Biochemist: An arginine on one strand of our target faces two acidic side chains of an 82-residue minibinder. The target is small ribosomal subunit protein uS8m from Acanthamoeba castellanii.

Its sequence is: MSLLSNMISIVKVGYNARHLQVIVQNSKLCINVLSVLYKLGYIRGFIIKDQKNITILLKYINNKPAVRNIAVISTPGRRTYLKHKKLEKFLTKKDSGFLILSTSKGILTDEESNMFKIGGEALLKIN

The binder starts as: GPITLEDLRRAKTVEERLDAFERLLGEGDPEALIALAEAMRSDPRMEERWEEFKRKGLAQPFPDILELADDIEELAREALRR

Predicted structure:
């Protein structure tokens, strides 16, 4: 199981338990994904004290988790890539949520990736 | 014993204070969390400590202290009502 998948699982468990924070393993990919989640308003932030762990500060709005659902799409055993044209189709669907992609320009949202007219590996879907 | 706001206040280094803060968030009982939130809003030493965390780059992005205080108190008071 990847460090990203572990992070997402831990975040989901933390929200279900109504915790203020969760601790996950430090990795560059996880930090970059967390930065995007923060920019989108899904977490309060995160703390990096050392090279081993990241403390994620979970966000609640009106006493409910700021994120309704978050799911890993691409895994080491089954990579999922989206070309720009397919990404355009995803963006036209109402209430489809958001994608986070790994692209040549870094970790981007589906809207950002579409603005650059590039595709990438679909990491997460957030509803 | 249970961790409290006093453990945070007694910590001597920025690293020890951040550790105490994280332990409060993970292990603190509701009364300790409410006291923490109140201190985050009103105690000048807590504001100074918060700016120190930001200046040293120990968190990125670093949350707004008042927004975090609101979350902490809301969840702590919910726990007391259950």
């Amino acid at each position: 199981m990847s460090l990203l998948s572990n992070m997402i699982s831990i975040v989901k468990v933390g929200y279900n338990a109504r915790h203020l924070q969760v601790i996950v393993q430090n990795s560059k990919l996880c930090i970059n994904v967390l930065s995007v989640l923060y920019k989108l308003g899904y977490i309060r932030g995160f703390i990096i004290k050392d090279q081993k762990n990241i403390t994620i500060l979970l966000k609640y709005i009106n006493n409910k988790p700021a994120v309704r659902n978050i799911a890993v799409i691409s895994t080491p055993g089954r990579r999922t890539y989206l070309k720009h044209k397919k990404l355009e189709k995803f963006l036209t669907k109402k209430d489809s949520g958001f994608l986070i992609l790994s692209t040549s320009k870094g970790i981007l949202t589906d809207e950002e990736s579409n603005m650059f007219k590039i595709g990438g590996e679909a990491l997460l879907k957030i509803n | 014993g249970p961790i409290t706001l006093e453990d945070l206040r007694r910590a001597k280094t920025v690293e020890e204070r951040l550790d105490a803060f994280e332990r409060l968030l993970g292990e603190g009982d509701p009364e300790a969390l409410i006291a923490l939130a109140e201190a985050m809003r009103s105690d000048p030493r807590m504001e100074e400590r918060w700016e120190e965390f930001k200046r040293k780059g120990l968190a990125q992005p670093f949350p707004d202290i008042l927004e975090l205080a609101d979350d902490i108190e809301e969840l702590a008071r919910e726990a007391l009502r259950r």

Structural biologist: All the structures and binding effects here are computed predictions, not experimental findings. Each candidate is compared with the parent sequence, meaning the best design so far.

Biochemist: If we introduce I72R, should we expect the binder to improve?

Structural biologist: No, expect a large decline. Binder I72, on helix 5, rests against target L20, and with arginine there is no reliable bound pose. A charged group probably suits that hydrophobic contact poorly.

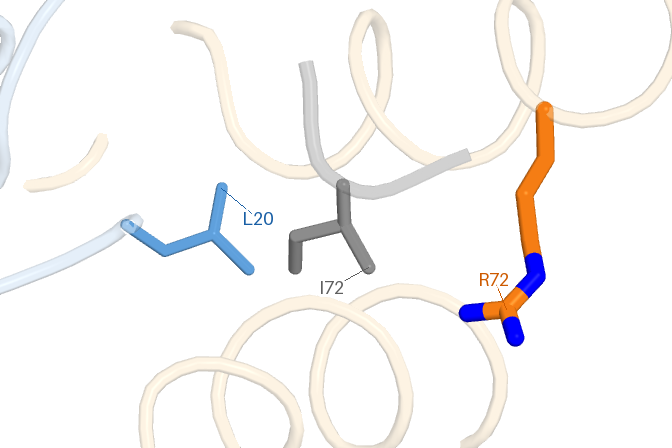
I72R overlaid on the parent's pose near target L20, with the old side chain gray, the new one orange and target residues blue. Throughout, dashed lines are the polar contacts of just the one model drawn; the discussion ignores those that don't recur across predictions.

Biochemist: Would the L75I candidate bind less well than the parent sequence?

Structural biologist: No, it is predicted to bind better, so we keep it. This helix 5 position still touches target L20 and Y60 and now reaches R18, suggesting that isoleucine's branching fits better. Binder F62 also gains contact with target I47, although binder Q60 and E78 lose hydrogen bonds.

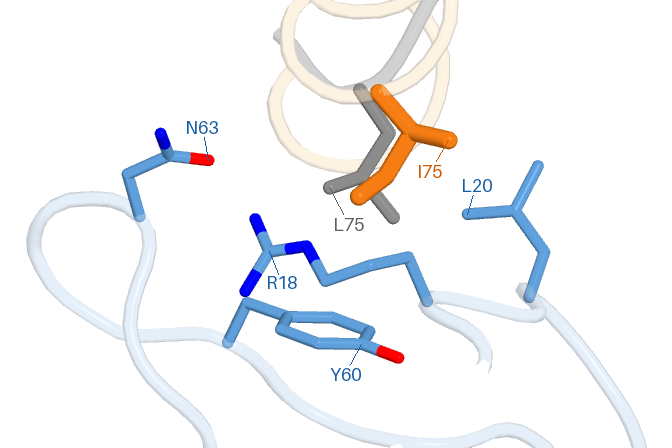
L75I with target R18, L20, Y60 and N63.

Biochemist: How does E22N+L58Y compare with the parent sequence?

Structural biologist: It probably underperforms by far, with no dependable pose. Binder E22, on helix 2, forms a salt bridge with target K49 and hydrogen bonds with T55 and Q21, while binder L58 only grazes the target. Losing the charge could hurt, but so could the bulky tyrosine.

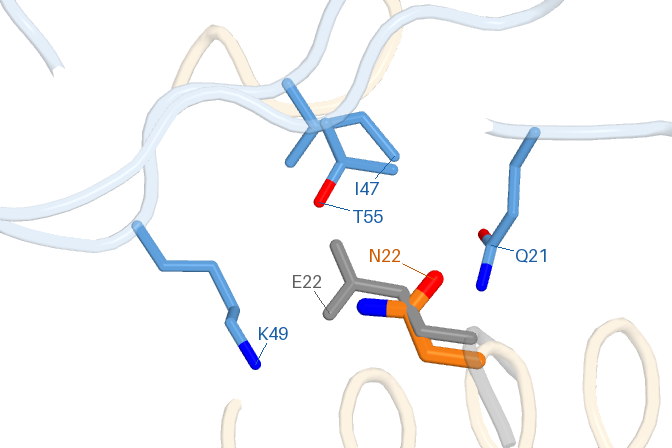
E22N overlaid on the parent's pose, with target Q21, I47, K49 and T55.

Biochemist: In what direction, if any, would L68V move binding?

Structural biologist: Downward, in the prediction. Binder L68, on helix 5, only brushes target L57, yet the valine candidate cannot be placed with confidence. So light a contact doesn't explain the decline.

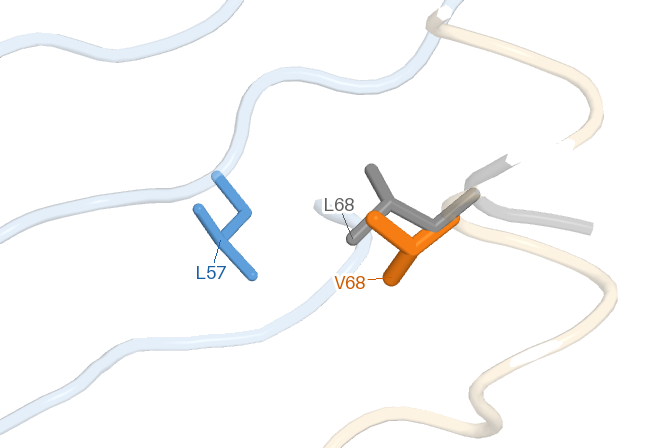
L68V with target L57.

Biochemist: After A59L+F62G, does binding go down?

Structural biologist: No, predicted binding goes up, and both swaps carry forward. In the binder's loop, A59 has no steady partner, whereas L59 lies against target I47. G62 gives up phenylalanine's contact with that same isoleucine, and binder Q60 regains its backbone hydrogen bond with target F46. The loop may settle better, but neither swap can take the credit alone.

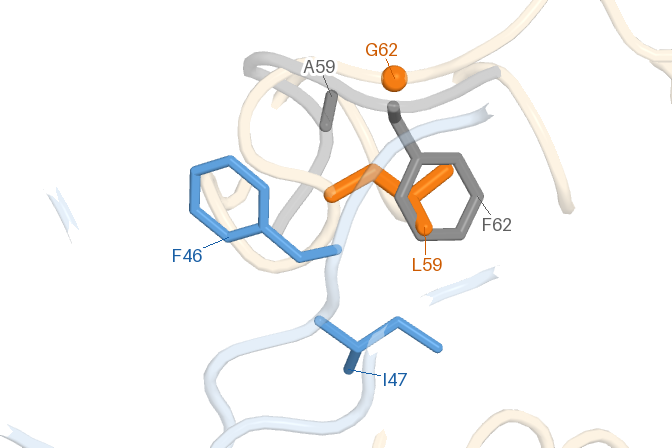
A59L+F62G with target F46 and I47.

Biochemist: Is L25S bad news for binding?

Structural biologist: Yes, the prediction is very bad news. Binder L25, on helix 2, nestles against target L20 and Q21, and serine leaves no convincing pose. It is probably too small and polar to cover that patch.

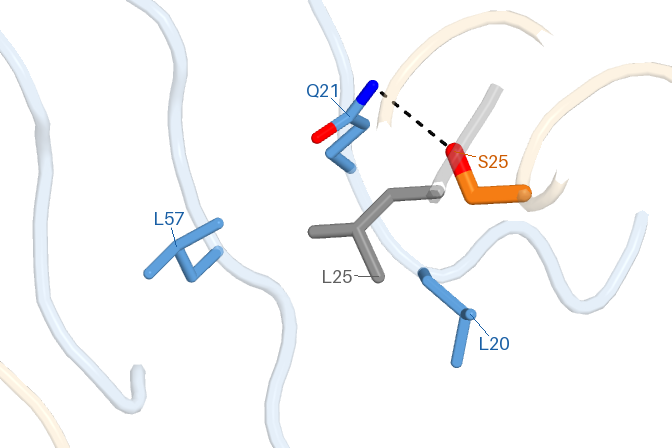
L25S with target L20, Q21 and L57.

Biochemist: If we introduce D71K+I75L, should we expect an improvement?

Structural biologist: No, expect a steep decline and no reliable pose. Binder D71, on helix 5, pairs with target R44, which lysine would presumably repel. I75L also undoes a favorable swap beside target R18, L20 and Y60, so both may contribute.

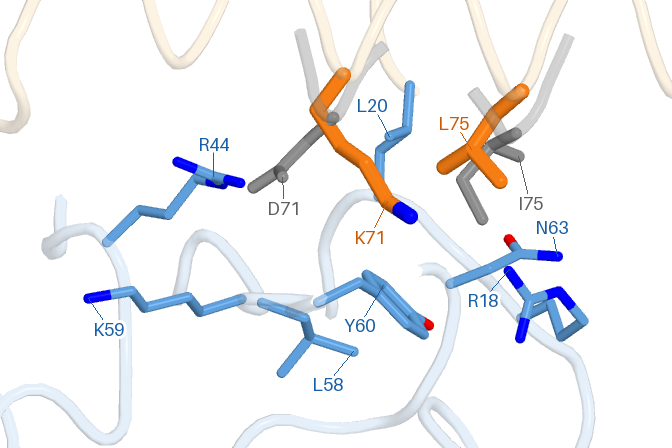
D71K+I75L with target residues including R18, L20, R44 and Y60.

Biochemist: Would P63Y bind less well than the parent sequence?

Structural biologist: Yes, far less well, by prediction. Binder loop residue P63 touches target R44 and L57. Tyrosine keeps both, adds target Y38 and G45, and makes a backbone hydrogen bond to Y38. Those contacts don't account for the loss.

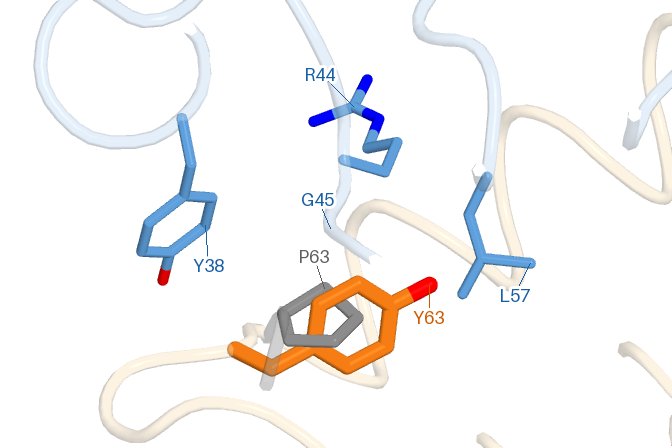
P63Y with target Y38, R44, G45 and L57.

Biochemist: How do you rate L25P against the parent sequence?

Structural biologist: It probably underperforms badly. Leucine's packing against target L20 and Q21 gives way to an uncertain pose. Proline has less reach and may also distort the binder's helix 2.

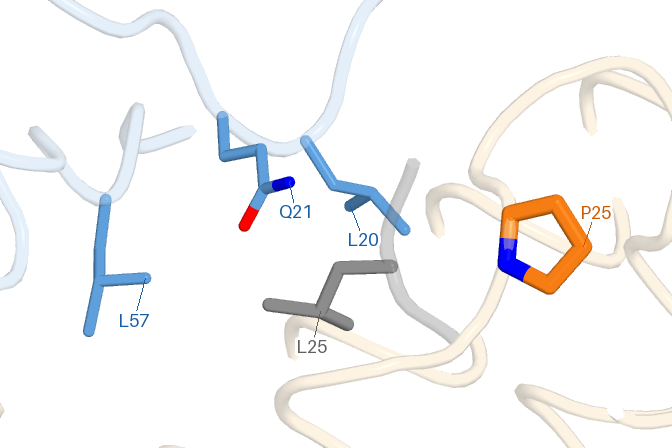
L25P overlaid on the parent's pose, with target L20, Q21 and L57.

Biochemist: Which way, if any, would L25W+Q60I move binding?

Structural biologist: Sharply downward is the expectation, with no trustworthy pose. Tryptophan may be too large for leucine's place against target L20 and Q21. Isoleucine might also disturb the binder loop, where Q60 meets target F46 and I48, and the two effects can't be separated.

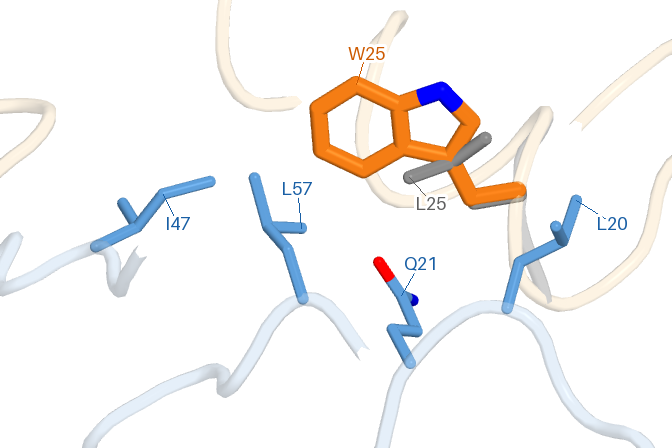
L25W with target L20, Q21, I47 and L57.

Biochemist: Does binding drop after P63V?

Structural biologist: No, it is predicted to rise, making this the parent sequence. Where proline touches target R44 and L57, valine touches R44 and Y38, with a backbone hydrogen bond to Y38. Binder Q60 gains packing with target Y38 and binder L68 with target R44, while binder L59 and P61 lose some. Tyrosine makes that hydrogen bond too, so valine's compactness may be the difference.

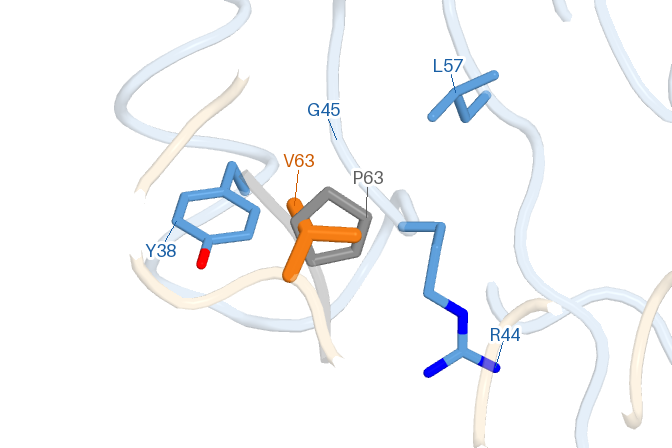
P63V with target Y38, R44, G45 and L57.

Biochemist: Is E78D bad news for the binder?

Structural biologist: Neither good nor bad, as modelled, so E78 stays. Both acids on helix 5 form a salt bridge with target R18, and aspartate's added hydrogen bond to target N63 brings no clear gain. Charge seems to matter more than length here.

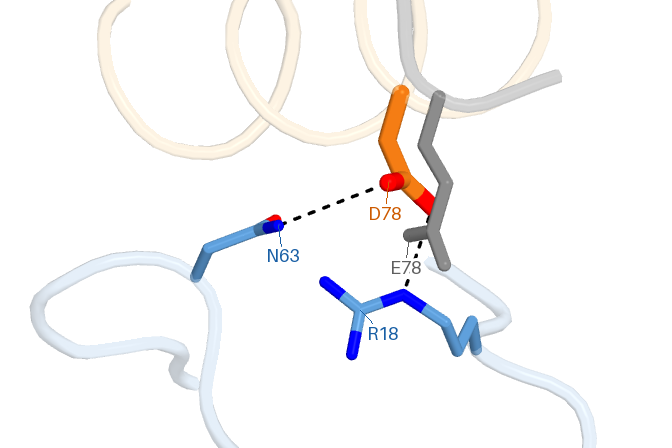
E78D with target R18 and N63.

Biochemist: Should we expect L25Q to improve the binder?

Structural biologist: No, expect a large decline. The candidate has no settled pose to replace leucine's fit against target L20 and Q21. Glutamine is long enough, so its polarity is the likelier problem.

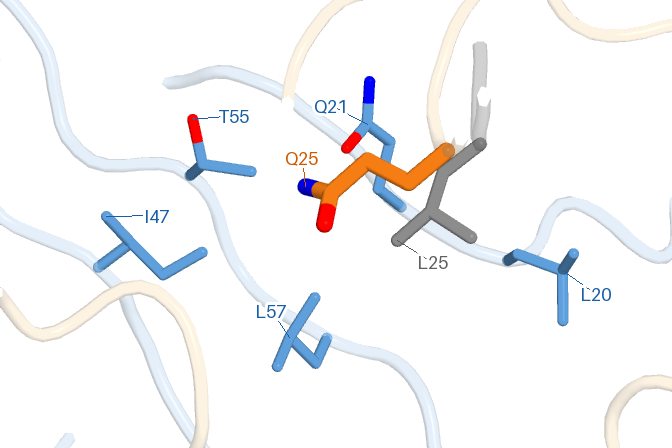
L25Q overlaid on the parent's pose, with target L20, Q21, I47, T55 and L57.

Biochemist: Would L68V+E74T bind less well than the parent sequence?

Structural biologist: No, it is predicted to bind better, and both swaps stay. On helix 5, V68 keeps leucine's contact with target R44, and T74 still touches target N63 but loses glutamate's hydrogen bond. Binder D71 gains one to the backbone of target Y60. L68V alone is unfavorable in an earlier parent, but the background differs, so we can't simply credit E74T.

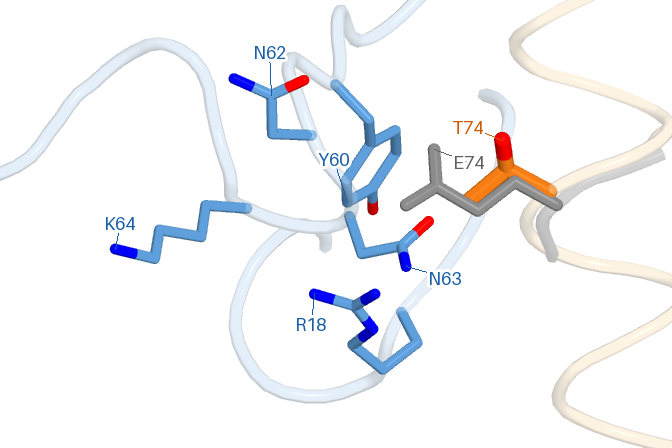
E74T with target R18, Y60, N62, N63 and K64.

Biochemist: Evaluate L18F+E78G against the parent sequence.

Structural biologist: It probably underperforms. Binder L18, on helix 2, contacts target I47 and K49, but phenylalanine keeps only I47. Glycine removes the salt bridge to target R18, and binder L58 loses its backbone hydrogen bond with target I48. Either swap could be responsible.

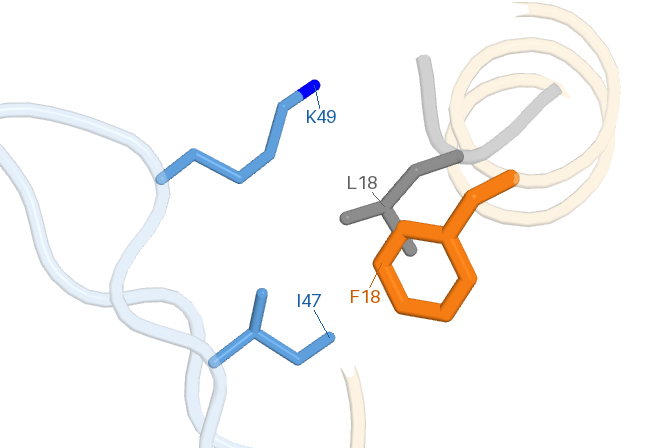
L18F with target I47 and K49.

Biochemist: In what direction, if any, would L25E+L59K move binding?

Structural biologist: Far downward, as computed, with no credible pose. Binder L59 only skims target F46, I47 and L57, whereas L25 sits against target L20 and Q21. A charge beside that target leucine is the likelier cause, though the lysine may contribute.

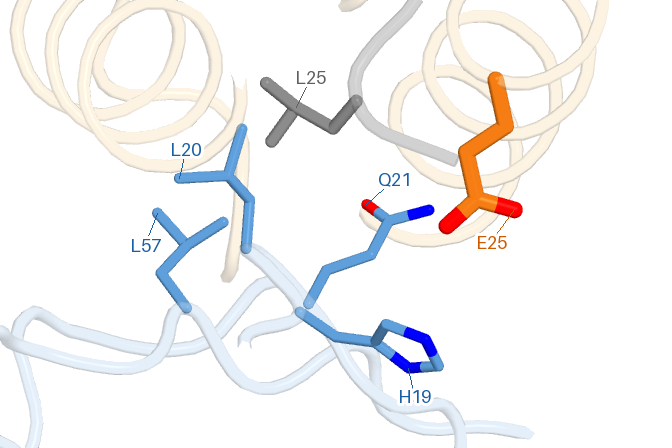
L25E overlaid on the parent's pose, with target H19, L20, Q21 and L57.

Biochemist: After L59R, does binding go down?

Structural biologist: Yes, predicted binding falls. Unlike the lightly engaged leucine, arginine lies against target F46 and I48 and pairs its backbone with F46. However, the backbone bond to target I48 shifts from binder L58 to G57, binder V68 leaves target R44, and binder D71 loses its bond to target Y60. The rearrangement may cost more than it gains.

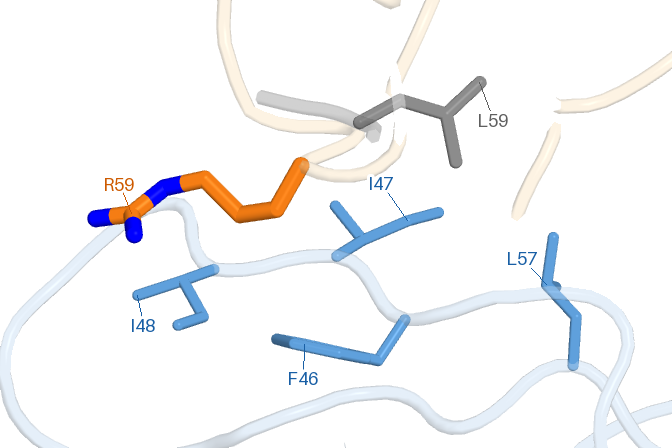
L59R with target F46, I47, I48 and L57.

Biochemist: Which candidate ranks highest overall?

Structural biologist: The one carrying A59L+F62G+P63V+L68V+E74T+L75I. It is predicted to bind far better than the start, with a confidently modelled interface.

Its sequence is: GPITLEDLRRAKTVEERLDAFERLLGEGDPEALIALAEAMRSDPRMEERWEEFKRKGLLQPGVDILEVADDIETIAREALRR

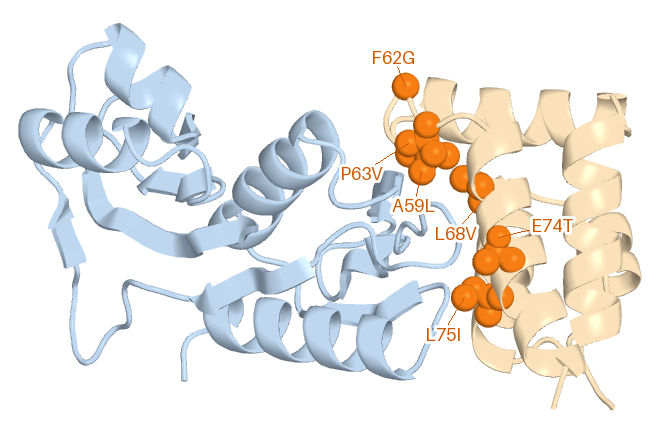
The whole final complex, with the target pale blue, the binder pale orange and side chains that differ from the start as orange spheres.

Biochemist: So what does this target want from a binder?

Structural biologist: The predictions favor aliphatic side chains around target L20, supplied by binder L25, L33, I72 and I75. They also favor acids facing the target's basic residues: binder D19 and E22 at K49, E67 and D71 at R44, and either glutamate or aspartate at position 78 for R18.

Binder L18 and F21 cover target I47, while the binder loop hydrogen-bonds to target Y38, F46 and I48. The preferred loop has valine at 63 and the L59 and G62 pair, and helix 5 does best with V68 and T74 together.

On the binder, the predictions argue against polar residues or proline at 25, arginine at 59 or 72, and tyrosine at 63. Removing the negative charge at 22, 71 or 78 also looks risky, though that evidence comes only from paired swaps.